Engineer: The target is an MliC family protein from an unclassified Pseudoalteromonas. The site spans several strands and their adjoining loops.

Target sequence: MTKGLFLAIPAALILSACNELPKTQEGNAAINYHCDSGAVFSVRIDAESATLTLGLATHTLIGERAASGAKYSNEELTFWGKGDNSILMLNDETWQCQRSD

Starting antibody Fv: VH: EVQLVESGGGLVQPGGSLRLSCAASGFTFSDYQMNWVRQAPGKGLEWVGEIQDKFVRYTTHYAESVKGRFTISRDDSKNSLYLQMNSLKTEDTAVYYCARLGVNFDESSNEETYGGPWGQGTTVTVSS VL: DIVMTQTPLSLSVTPGQPASISCKSSQSFGNEMEGKNFNWVLQKPGQSPQRLIYELSNRVSGVPDRFSGSGSGTDFTLKISRVEAEDVGVYYCMQEISVITFGQGTKLEIK

Analyst: Every structure here is a computed model and every outcome a prediction, with nothing measured. Numbering runs sequentially along each chain, and each trial is compared with the parent sequence, the best design so far.

Engineer: The first trial pairs VH F55K and R57G in CDR-H2. F55 contacts target N28 and I45, while R57 touches target A47 and salt-bridges to D46. Where does the variant land relative to the parent sequence?

Analyst: Below it, by prediction. No reliable pose emerges, so losing the aromatic packing and salt bridge is only a plausible explanation.

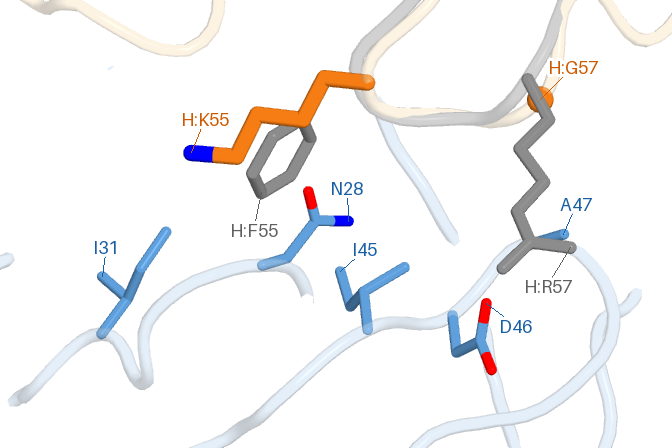
VH F55K and R57G overlaid on the parent pose, old side chains gray, new ones orange, and target N28, I45, D46 and A47 blue. Dashes in these pictures mark polar contacts in a single prediction; the discussion ignores those that don't recur across predictions.

Engineer: Next, VH F55M replaces that same ring, and VL N37Q lengthens a CDR-L1 amide that touches target W80 and hydrogen-bonds to K82. If built, would this beat the parent sequence?

Analyst: Probably not; they are predicted to be even. Glutamine keeps the amide's contacts, while methionine only grazes target A47, suggesting the ring is dispensable here.

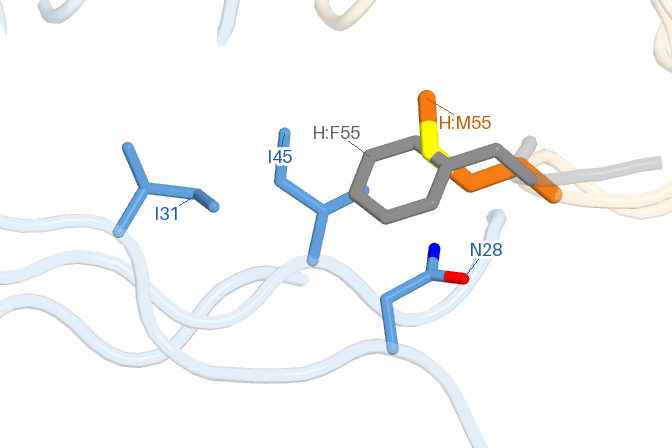
VH F55M with target N28, I31 and I45.

Engineer: VL E32P changes a CDR-L1 glutamate resting against target Q96. Is the effect on affinity positive, negative or null?

Analyst: Positive in the model, so it carries forward. Proline still meets target Q96, and VH F105 loses a backbone bond to target G83. The contacts don't explain the gain; proline may steady the loop.

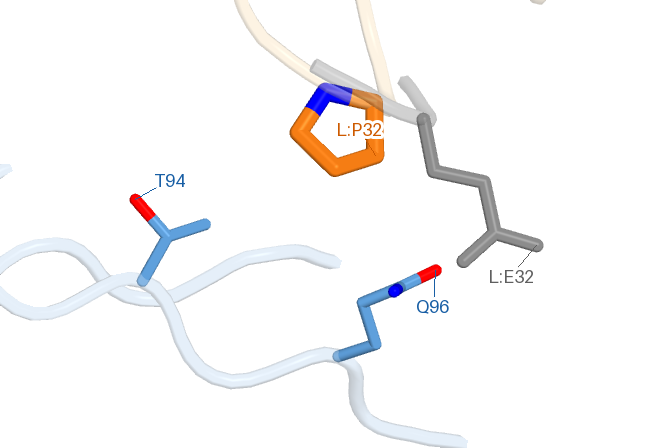
VL E32P with target T94 and Q96.

Engineer: VL E96D shortens a CDR-L3 acid that touches target S68 and salt-bridges to K82. Where does it land?

Analyst: Below the parent sequence in predicted binding. Aspartate hydrogen-bonds to target S68 but loses the salt bridge, probably for lack of reach.

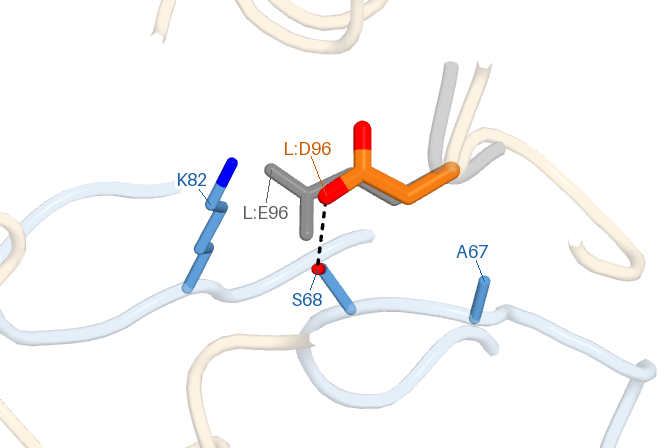
VL E96D with target A67, S68 and K82.

Engineer: VH G102L adds a side chain where CDR-H3 just brushes target S68. Would that variant bind better?

Analyst: Probably not; it is predicted to fall far short. Its placement is uncertain, but leucine may be too bulky beside that target loop.

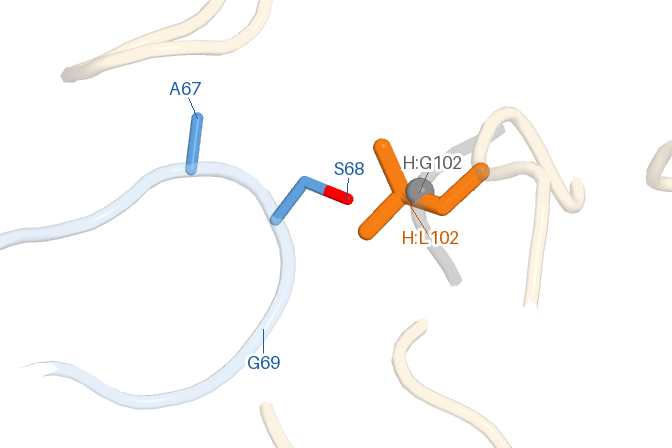
VH G102L overlaid on the parent pose, with target A67, S68 and G69.

Engineer: VH D106Y replaces a CDR-H3 aspartate in faint contact with target R99. What is the effect on affinity?

Analyst: Positive, as computed, and it joins the parent sequence. Tyrosine hydrogen-bonds to the backbone of target G27 and A29 and lies against I31 and I45, while its own backbone bonds to target R99. Covering that nonpolar patch seems to outweigh losses elsewhere, including VH R57's salt bridge.

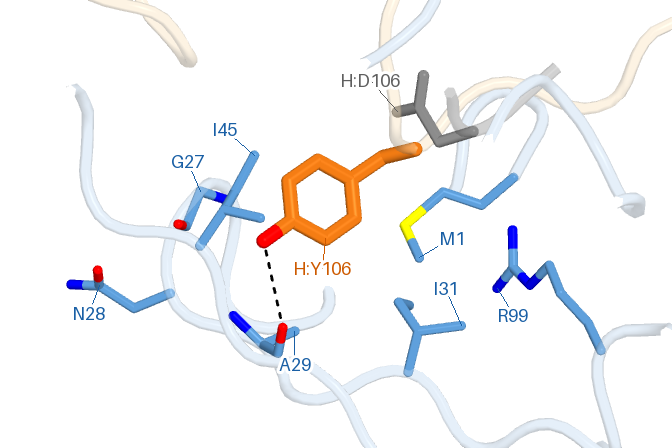
VH D106Y with target G27, A29, I31, I45 and R99.

Engineer: VH Y106V replaces that tyrosine, while VL E96D again shortens target K82's partner. Where does the pair land?

Analyst: Far below the parent sequence, by prediction. Valine keeps only the backbone bond to target R99, and aspartate again misses K82. Both losses probably contribute, though valine's share isn't isolated.

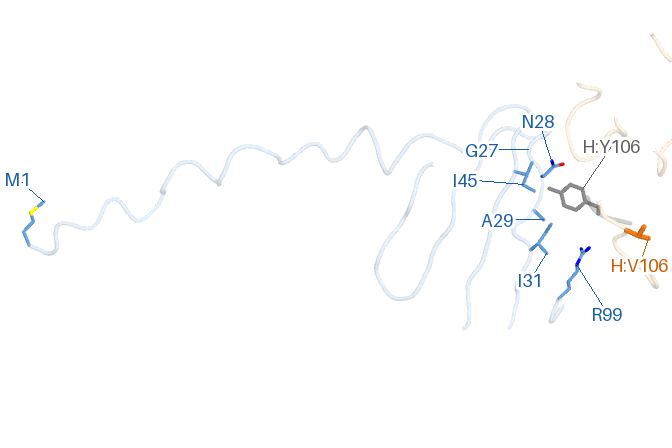
VH Y106V with target G27, A29, I31, I45 and R99.

Engineer: VL N31F changes a CDR-L1 asparagine lying against target I87. Assuming it were built, would it beat the parent sequence?

Analyst: Probably not; expected binding is much weaker. Phenylalanine leaves target I87 and only skims T94 and Q96. Neighboring VL M33 and E34 lose contacts too, suggesting the ring displaces the loop.

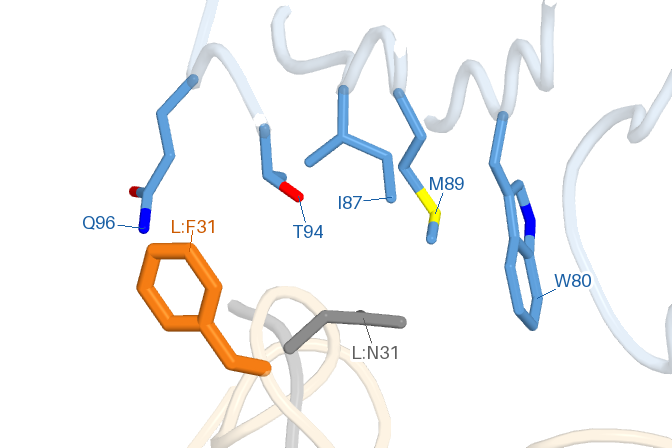
VL N31F with target W80, I87, T94 and Q96.

Engineer: VH S108P replaces a CDR-H3 serine hydrogen-bonded to target D84. Positive, negative or null?

Analyst: About null for predicted affinity, so serine stays. Proline makes only glancing contact with target G83 and D84, so that hydrogen bond may matter little.

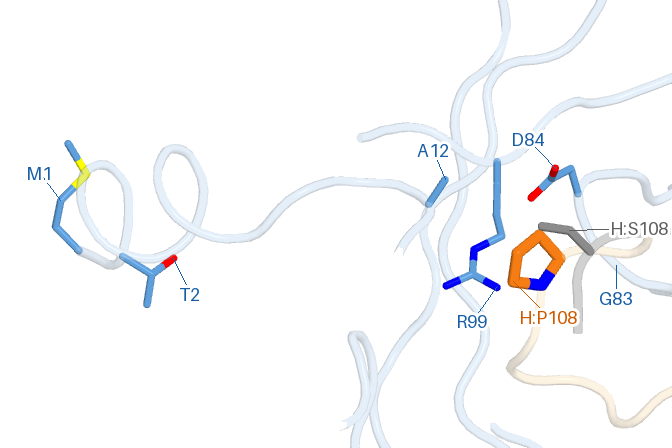
VH S108P with target G83, D84 and R99.

Engineer: VH Q52R and V56Y come together in CDR-H2. Q52 bonds to the backbone of target A66, and V56 lightly touches target I45, A47, A70 and Y72. Where does this variant land?

Analyst: Above the parent sequence in the predictions, so both are kept. Arginine bonds to the backbone of target G69, tyrosine settles against target A47, and VH R57 regains its bridge to target D46. The loop may fit more snugly, but neither mutation can take sole credit.

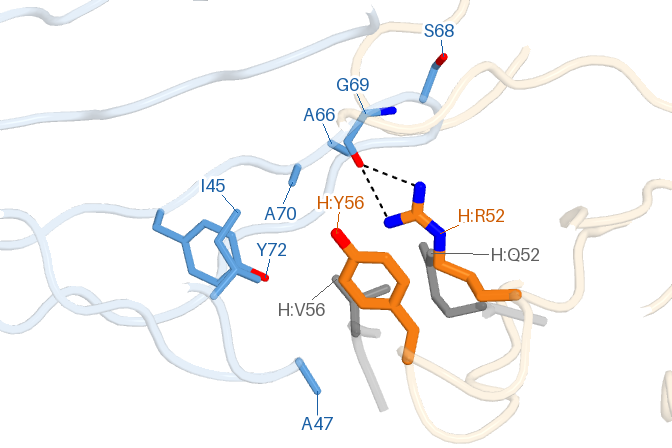
VH Q52R and V56Y with target A47, A66, G69 and Y72.

Engineer: VH Y56W enlarges that ring on target A47, and VH S109M replaces a CDR-H3 serine hydrogen-bonded to target D84. Would this beat the parent sequence?

Analyst: Probably not; the model has it falling short. Tryptophan keeps target A47 and adds a hydrogen bond to Y72. Methionine trades serine's bonds for packing against target K82 and G83, which may be the costly part.

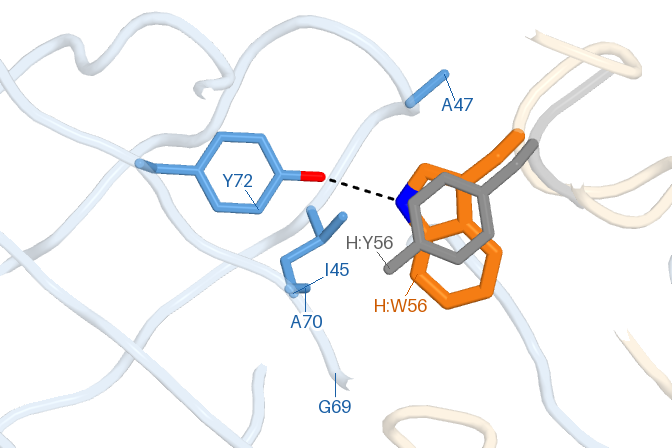
VH Y56W with target I45, A47 and Y72.

Engineer: In CDR-H3, VH G102A changes the glycine skimming target A67 and S68, and VH F105V shrinks a residue contacting target I31, I45, A70 and G81. Is the effect positive, negative or null?

Analyst: Positive for modeled affinity, and both carry forward. Alanine rests against target S68, apparently fitting where leucine may not. Valine retains target I31, G81 and a backbone bond to R99, while VH Y106 picks up contact with target I31. The loop may repack favorably, though the two contributions can't be separated.

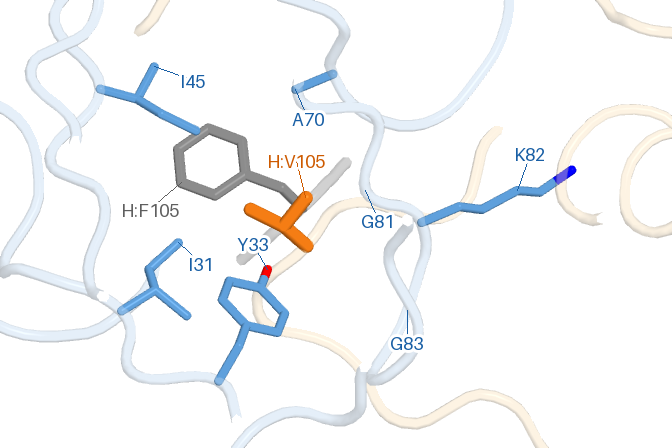
VH F105V with target I31, I45, A70 and G81.

Engineer: VL M33L alters a CDR-L1 methionine stretched across target W80, N85, S86 and I87. Where does it land?

Analyst: Below the parent sequence, as computed. Leucine keeps target W80 and I87 and adds G81, but gives up N85 and S86. The flexible, unbranched methionine probably follows this strand surface better.

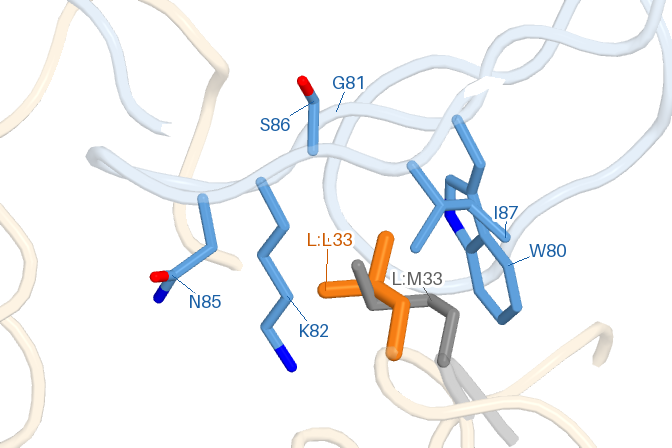
VL M33L with target W80, G81, N85, S86 and I87.

Engineer: VL P32N replaces the proline against target Q96, and VL I100L changes a CDR-L3 residue scarcely reaching target A67. Would the pair bind better?

Analyst: Probably not; it is predicted to be far weaker. Both positions keep their contacts, which leaves the drop largely unexplained. Losing proline's rigidity would fit the VL E32P trial, but leucine could also contribute.

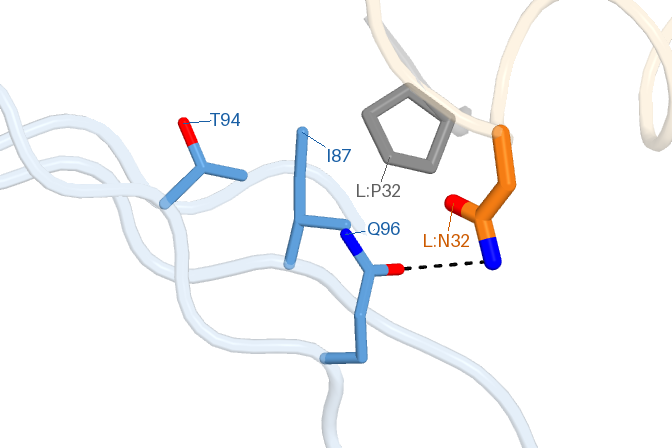
VL P32N with target I87, T94 and Q96.

Engineer: VH S109Y replaces a serine that now hydrogen-bonds to target K82, D84 and N85. What is the effect on affinity?

Analyst: Negative, by prediction. Tyrosine leans on target G83 and makes none of those bonds, probably because its hydroxyl sits too far from the backbone.

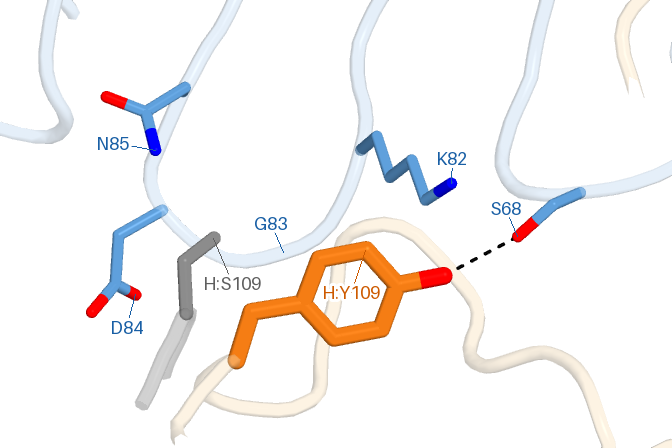
VH S109Y with target K82, G83, D84 and N85.

Engineer: And where does VH S109W, replacing the same hydrogen-bonding serine, land?

Analyst: Below the parent sequence in modeled binding. Tryptophan also contacts only target G83. Packing seems a poor substitute for a small hydroxyl group at this polar turn.

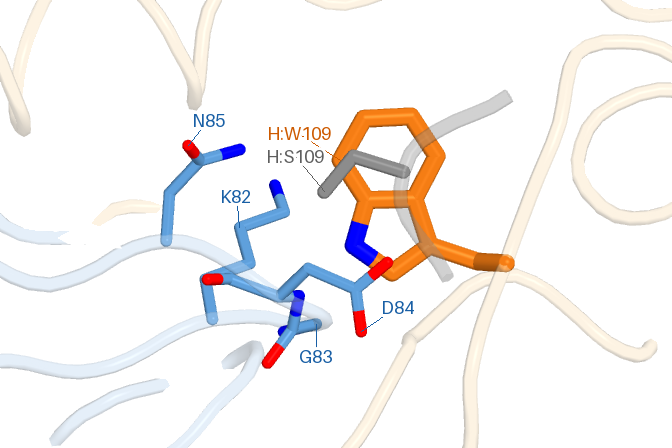
VH S109W with target K82, G83, D84 and N85.

Engineer: Which design is best overall?

Analyst: The one carrying VH Q52R, V56Y, G102A, F105V and D106Y with VL E32P. It is predicted to bind far better than the start, with a confidently modeled interface.

Final sequence: VH: EVQLVESGGGLVQPGGSLRLSCAASGFTFSDYQMNWVRQAPGKGLEWVGEIRDKFYRYTTHYAESVKGRFTISRDDSKNSLYLQMNSLKTEDTAVYYCARLAVNVYESSNEETYGGPWGQGTTVTVSS VL: DIVMTQTPLSLSVTPGQPASISCKSSQSFGNPMEGKNFNWVLQKPGQSPQRLIYELSNRVSGVPDRFSGSGSGTDFTLKISRVEAEDVGVYYCMQEISVITFGQGTKLEIK

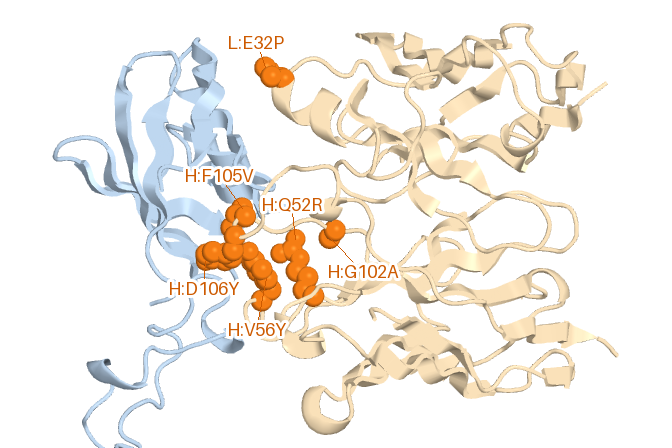
The final complex, target pale blue and binder pale orange, with side chains that differ from the start as orange spheres.

Engineer: What does this target want from a binder?

Analyst: Around target K82 to N85, the predictions favor polar groups of the right length: glutamate at VL 96 to reach the lysine, and serine at VH 109 for hydrogen bonds. For the nonpolar surfaces, they favor VH Y106 with V105 over target I31, and VL M33 across target W80 and I87, supported by VL N31 and P32. Small VH A102 suits target S68, while VH R52, Y56 and R57 are favored as a set, the last two meeting target I45 to E48.

They disfavor bulk at VH 102, VH 109 and VL 31, a shorter acid at VL 96, leucine at VL 33, and replacing VH F55 and R57 with lysine and glycine.